# Designing a minibinder against a nucleotidyltransferase domain-containing protein

The target is a nucleotidyltransferase domain-containing protein from Chitinophagaceae.

Target sequence: MDNRVAQIAKEYKTNLQQIYGNELAELVLFGSHARGDYHEESDIDFAIVLHSPDTRASAELIKTSPLSSRLSIKYGVAISSLPVALHKKQTSMLGVYREIRKDGITI

Starting binder sequence: MSERRVVVIVFRFPPLSDDPEERKREAERVAEAAKRELERRGFKEVRYFLVENEDGSYNIILEARGEEVEYKGFTLAGFPPKIRYID

Predicted structure:
Amino acid sequence: MDNRVAQIAKEYKTNLQQIYGNELAELVLFGSHARGDYHEESDIDFAIVLHSPDTRASAELIKTSPLSSRLSIKYGVAISSLPVALHKKQTSMLGVYREIRKDGITI
Amino acid sequence: MSERRVVVIVFRFPPLSDDPEERKREAERVAEAAKRELERRGFKEVRYFLVENEDGSYNIILEARGEEVEYKGFTLAGFPPKIRYID
Repeated sequence: MDNRVAQIAKEYKTNLQQIYGNELAELVLFGSHARGDYHEESDIDFAIVLHSPDTRASAELIKTSPLSSRLSIKYGVAISSLPVALHKKQTSMLGVYREIRKDGITI
Repeated sequence: MSERRVVVIVFRFPPLSDDPEERKREAERVAEAAKRELERRGFKEVRYFLVENEDGSYNIILEARGEEVEYKGFTLAGFPPKIRYID
């Protein structure tokens, strides 16, 4: 994992912990930056893993969008955020959850 | 005066549920949030379209009129947009 991506991930997690407290189960880097096959314009993909089984991705995206936008501007990067329920991250066979399990790096 | 350009913003929302109705509803909610964010930023005539893909994901496509700006480091509703200008 690139040192700059590691710096961004730590700052993102710290801010997400302020928003979510104990509801934040994990922050997981996935996609090309986790695999190491990224290019200059690649998104930095994060899964925001939340304990609630009733997690609604749309609601959590709205809640966290100001933060992800601010950090994207600060670092000149493209942060892509995906809120997910922990139980689905652990067990779902849908492709995005399998990718997160296979390639993910917990911050 | 300079004409306002049409901006096309595209991002993909992955399938997060086995329920197709929930997938569509969530994609619509994300698109509405992105539309509201563009309106807050001064874009006009904002509308969106959803295109379902074979894997159950949705392409969310927004069209608007606004000033040309650099969108690197910019997200809408948690997603970095791909931006094109028409005209």

Every structure and binding outcome here is computed, not measured.

## Step 1: P14K

Which direction does predicted binding move with P14K?

Result: Downward. The binder's Pro14 sits in a loop and rests against target Leu82. Lysine makes no lasting contact, and the binder docks differently. A flexible, charged side chain seems a poor replacement for a rigid, nonpolar ring.

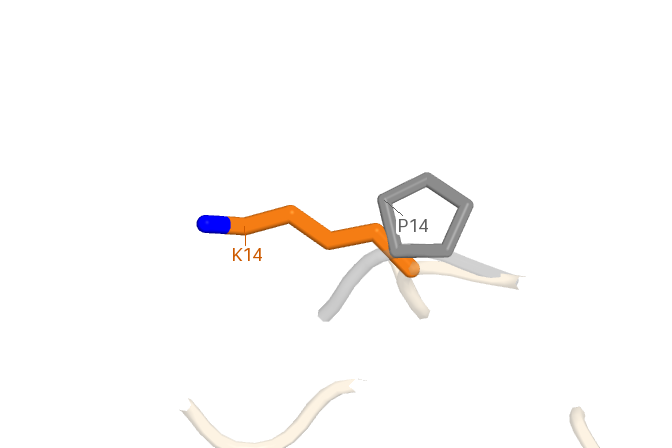
P14K, with the old binder overlaid on the new pose, the old side chain gray and the new one orange; target residues, blue in these close-ups, are too distant to appear. Only one of the repeated predictions is pictured each time, with dashes for its possible hydrogen bonds; a bond that most other predictions lack is treated as absent in the text.

## Step 2: Y71K

Y71K: keep or toss, as far as predicted binding goes?

Result: Keep; modelled binding improves, making this the best design so far. Neither tyrosine nor lysine at this loop position holds a contact with the target, but the neighboring binder residue, Lys72, now settles against target Gly76. The benefit may be indirect, through a shift in the loop.

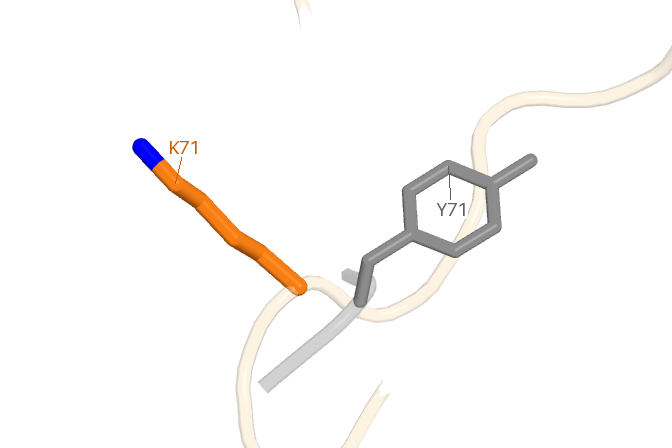
Y71K, with no target residue near enough to draw.

## Step 3: G73L

Is the G73L variant a predicted improvement over the best design so far?

Result: No, it is a large setback. The binder's loop residue Gly73 grazes target Ser69, Ser72, Ile73, Gly76 and Val77. Leucine brushes only Ser72, Ile73 and Gly76. Binder Thr75 gains hydrogen bonds to target Ser69 and Ser72, but these do not compensate. The loop may need glycine's small size or backbone freedom.

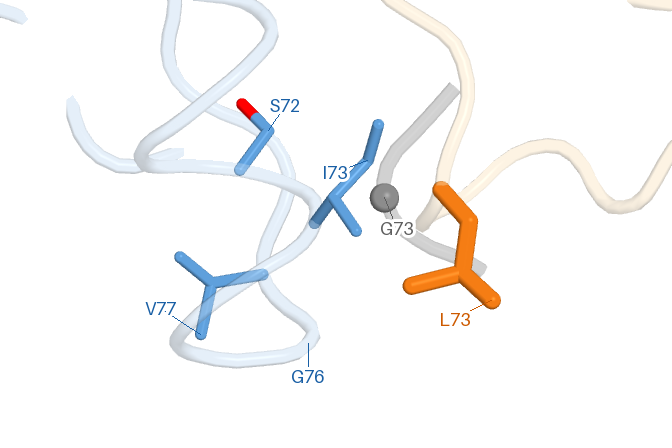
G73L beside target Ser72, Ile73, Gly76 and Val77.

## Step 4: S17T

Is the S17T variant expected to hold onto the target as well as before?

Result: Yes, about as well. Serine and threonine at this binder loop position both skim target Lys88 and Leu94, so the extra methyl group appears to add little. Ser17 stays.

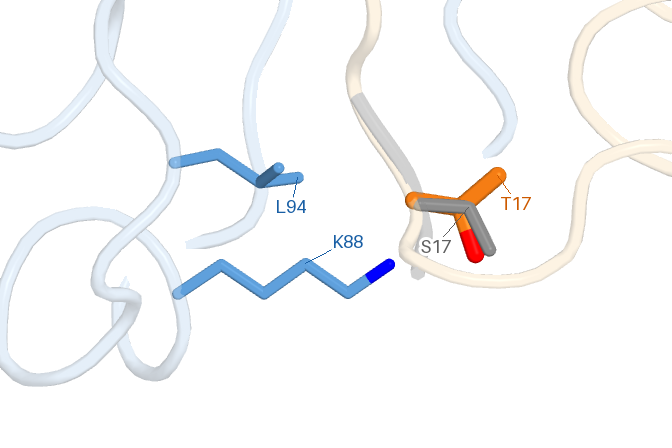
S17T beside target Lys88 and Leu94.

## Step 5: D87N

Where does D87N take computed binding?

Result: Nowhere; it stays essentially flat. The binder's last residue makes no stable contact with the target, whether as a charged aspartate or a neutral asparagine. Asp87 stays.

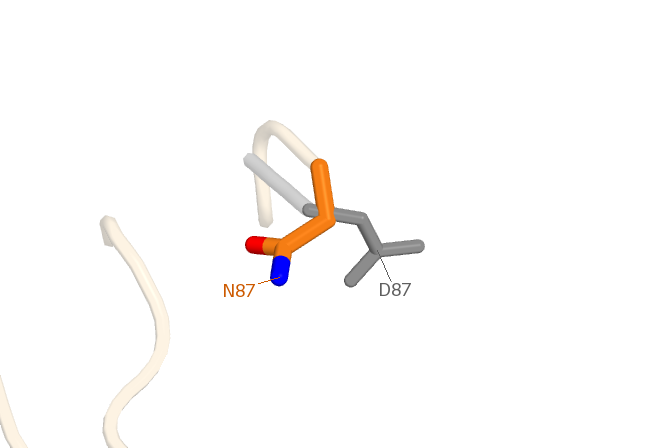
D87N, with no target residue in range.

## Step 6: P20A

Going by predicted binding, should we keep or toss P20A?

Result: Either; the prediction hardly changes. Neither proline nor alanine engages the target from this spot in the binder's helix. Binder Asp18 comes to lie against target Leu94, without evident benefit, and Pro20 is retained.

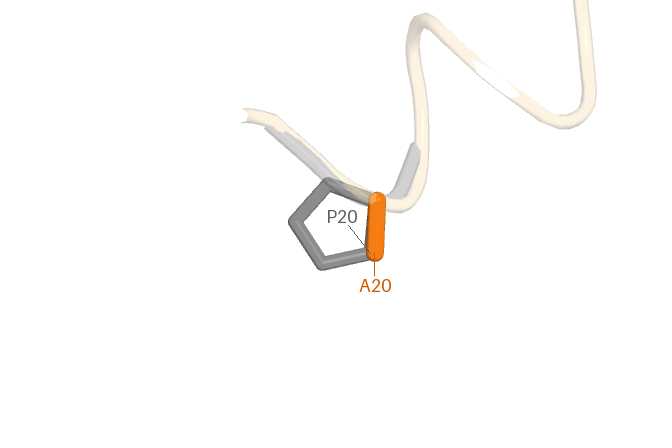
P20A, with no target residue close enough to show.

## Step 7: E26Y

Does E26Y improve on the best design so far in modelled binding?

Result: No, it falls far behind. From the binder's helix, Glu26 hydrogen-bonds to the backbone of target Ala57 and Ser58, and to the Ser58 side chain. Tyrosine loses these bonds and the pose changes. A carboxylate is well suited to accepting hydrogen bonds near the start of a target helix, a job the bulky aromatic ring apparently cannot take over.

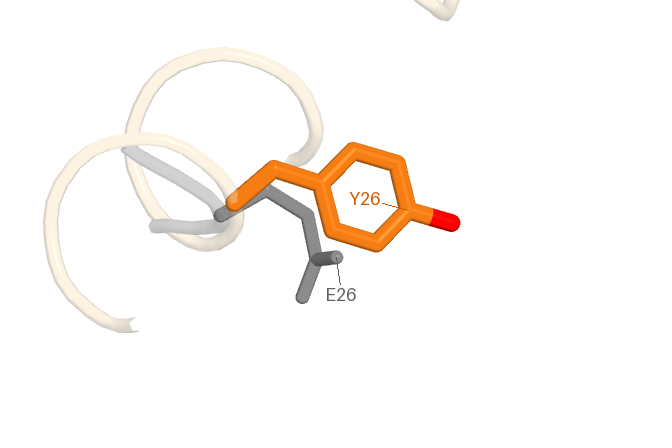
E26Y, with the old binder overlaid on the new pose and no target residue near enough to draw.

## Step 8: P14V

With P14V, does the modelled binder still grip the target as well?

Result: No, its predicted grip is much weaker. The binder's Pro14 lay against target Leu82, whereas the valine variant cannot be placed reliably on the target. Valine is nonpolar and similar in size, so hydrophobicity alone seems insufficient.

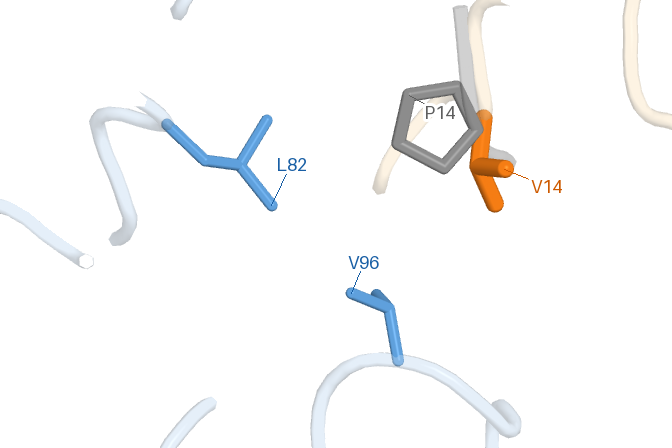
P14V overlaid on the earlier design's pose, beside target Leu82 and Val96.

## Step 9: G73V

Which way does G73V shift predicted binding?

Result: Downward. Where the binder's glycine only grazed the target, valine presses against target Val77 and Ala78, yet the design fares worse. As with leucine, adding a side chain probably disturbs a close-fitting loop.

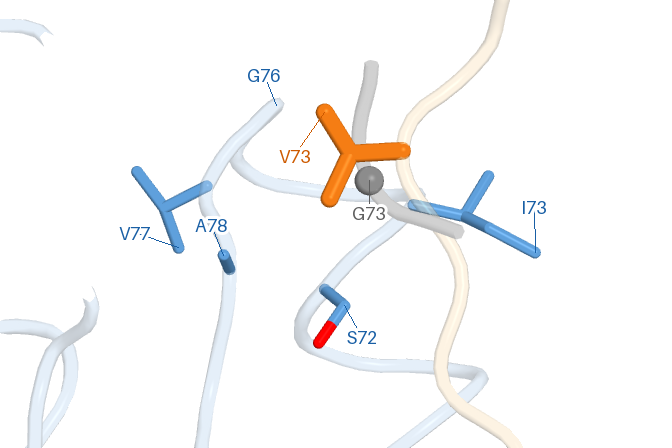
G73V beside target Ser72, Ile73, Gly76, Val77 and Ala78.

## Step 10: L16V

L16V: keep or toss, on computed binding?

Result: Toss; predicted binding worsens sharply. The binder's loop residue Leu16 nestles against target Leu82 and Tyr97, while its backbone hydrogen-bonds to target Lys88 and Tyr97. Valine trades all this for contact with target Ala57.

Binder Phe13 and Arg29 pick up contacts with target Leu61 and Arg56, respectively, but the backbone hydrogen bond between binder Gly78 and target Ser81 disappears. The shorter, branched side chain probably cannot seat the loop as leucine does, with effects across the interface.

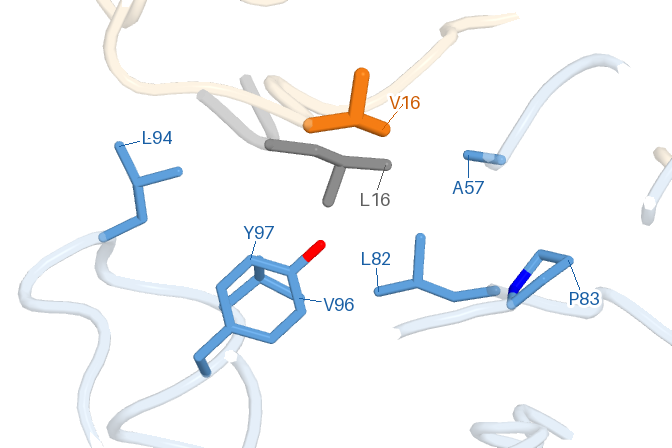
L16V with target Ala57, Leu82, Pro83, Leu94, Val96 and Tyr97.

## Step 11: A77P

Is A77P predicted to bind better than the best design so far?

Result: No, far worse. The binder's loop residue Ala77 lightly touches target Leu61 and Ser65, while proline leans on target Ile62. Binder Thr75 gains a hydrogen bond to target Ser69, but binder Lys72 loses its contact with target Gly76. Proline restricts the backbone and lacks an amide hydrogen, either of which could upset this loop.

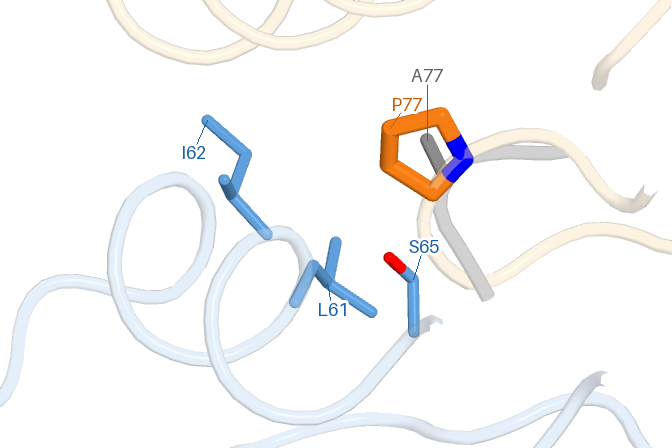
A77P beside target Leu61, Ile62 and Ser65.

## Step 12: P14A

Should we expect the P14A variant to hold on as well as before?

Result: No, it is predicted to hold on far less well. With alanine replacing the binder proline that met target Leu82, no dependable pose emerges. Long, branched and small replacements have all lost ground, suggesting that the ring both supplies contact and shapes the loop carrying binder Leu16.

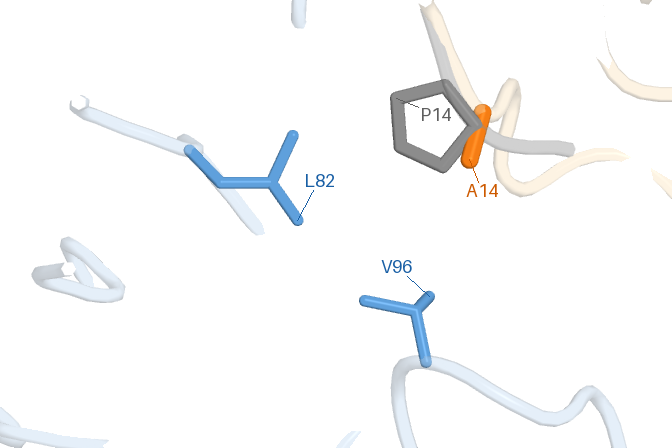
P14A overlaid on the earlier design's pose, beside target Leu82 and Val96.

## Step 13: E26Q

In which direction does E26Q move modelled binding?

Result: Steeply downward. Binder Glu26 hydrogen-bonded to target Ala57 and Ser58, but the glutamine variant finds no convincing placement. Glutamine keeps nearly the same shape while dropping the charge and swapping an acceptor for a donor. Together with the tyrosine result, this points to a need for the carboxylate itself.

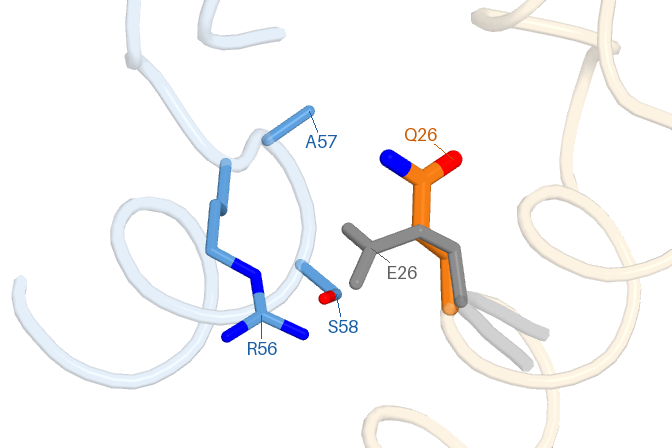
E26Q with target Arg56, Ala57 and Ser58.

## Step 14: A33L

For predicted binding, is A33L one to keep or toss?

Result: Keep; computed binding improves, and this variant, which also carries Y71K, becomes the best design so far. Ala33 in the binder's helix touched target Ile62, and leucine reaches both Leu61 and Ile62. It probably covers this nonpolar patch more fully.

New contacts also appear elsewhere: binder Pro14 meets target Val96, binder Phe79 meets target Leu82, and binder Glu37 hydrogen-bonds to target Ser65.

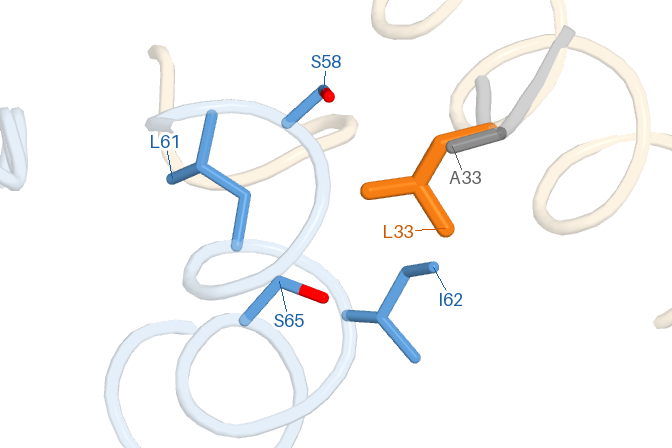
A33L beside target Ser58, Leu61, Ile62 and Ser65.

## Step 15: K24R

Does K24R beat the best design so far in predicted binding?

Result: No, it is on par. The substitution preserves a positive charge in the binder's helix, and neither side chain has a persistent partner on the target. Lys24 stays.

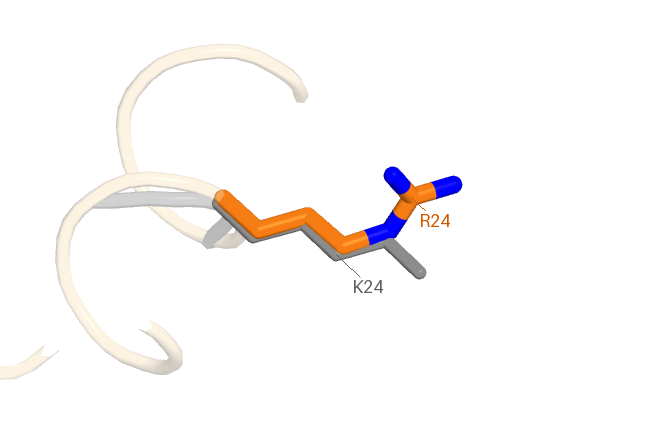
K24R, with no target residue in range.

## Step 16: E37Q

Does the E37Q variant keep its predicted hold on the target?

Result: Yes, about equally well. From the binder's helix, glutamate and glutamine both hydrogen-bond to target Ser65. Unlike at binder position 26, the charge seems dispensable, plausibly because a serine hydroxyl can pair with either group. Glu37 is retained.

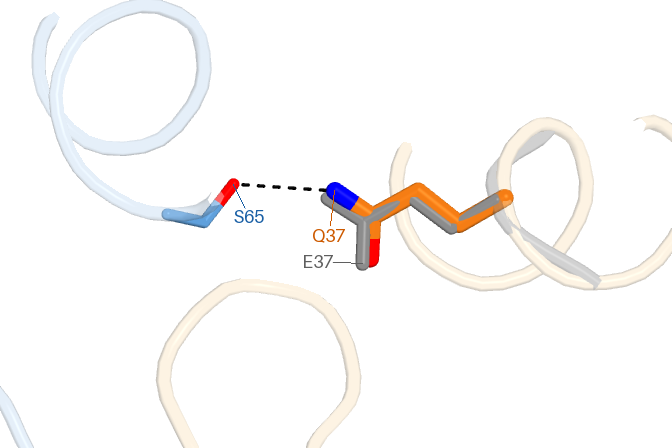
E37Q beside target Ser65.

## Step 17: R36I

Which direction does expected binding take with R36I?

Result: Neither; it stays about level. Arg36 in the binder's helix just brushes target Ile62, and isoleucine makes no sustained contact. A nonpolar side chain seems to offer little unless it reaches the patch. Arg36 stays.

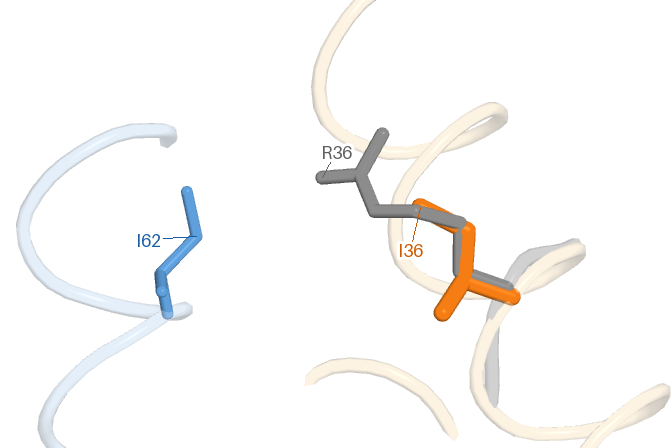
R36I near target Ile62.

## Step 18: S17T

S17T, now with Leu33 in the binder: keep or toss for predicted binding?

Result: Either; modelled binding is again much the same. Both side chains graze target Lys88 and Leu94. Binder Pro80 loses contact with target Ile79 at no apparent cost, and Ser17 remains.

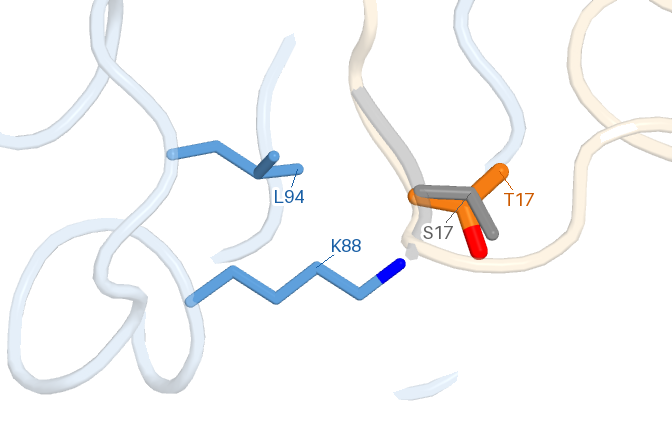
S17T beside target Lys88 and Leu94.

## The final design

The best design overall is Y71K+A33L. It is predicted to bind far better than the starting binder, and its interface is modelled with confidence.

Final binder sequence: MSERRVVVIVFRFPPLSDDPEERKREAERVAELAKRELERRGFKEVRYFLVENEDGSYNIILEARGEEVEKKGFTLAGFPPKIRYID

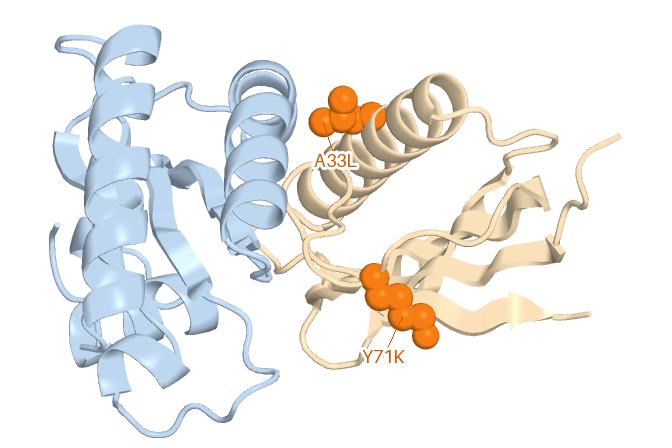
The final complex, with the target pale blue, the binder pale orange and the side chains that differ from the start shown as orange spheres.

## What this target wants from a binder

The predictions favor nonpolar cover for two target patches. Around target Leu82, Val96 and Tyr97, they favor the binder's rigid Pro14 and its Leu16, whose backbone also bonds to target Lys88 and Tyr97. At target Leu61 and Ile62, they favor leucine over alanine at binder position 33. Binder Phe79 spans both patches, though it was never varied.

The main polar anchor appears to be a carboxylate at binder position 26. In the final model, Glu26 hydrogen-bonds to target Ala57 and Ser58 and forms a salt bridge with target Arg56. Binder position 37 can meet target Ser65 with either an acid or an amide.

In the binder's later loop, the predictions favor lysine over tyrosine at 71, glycine at 73 and alanine over proline at 77. Further along, binder Gly78 pairs its backbone with target Ser81, and binder Pro80 lies against target Asp43, Ala78, Ile79 and Ser80; neither was substituted.

The models argue against replacing binder Pro14, shortening Leu16, neutralizing Glu26, adding bulk at Gly73 or putting proline at 77. The substitutions tried at binder positions 17, 20, 24, 36 and 87, which touch the target lightly or not at all, make little predicted difference.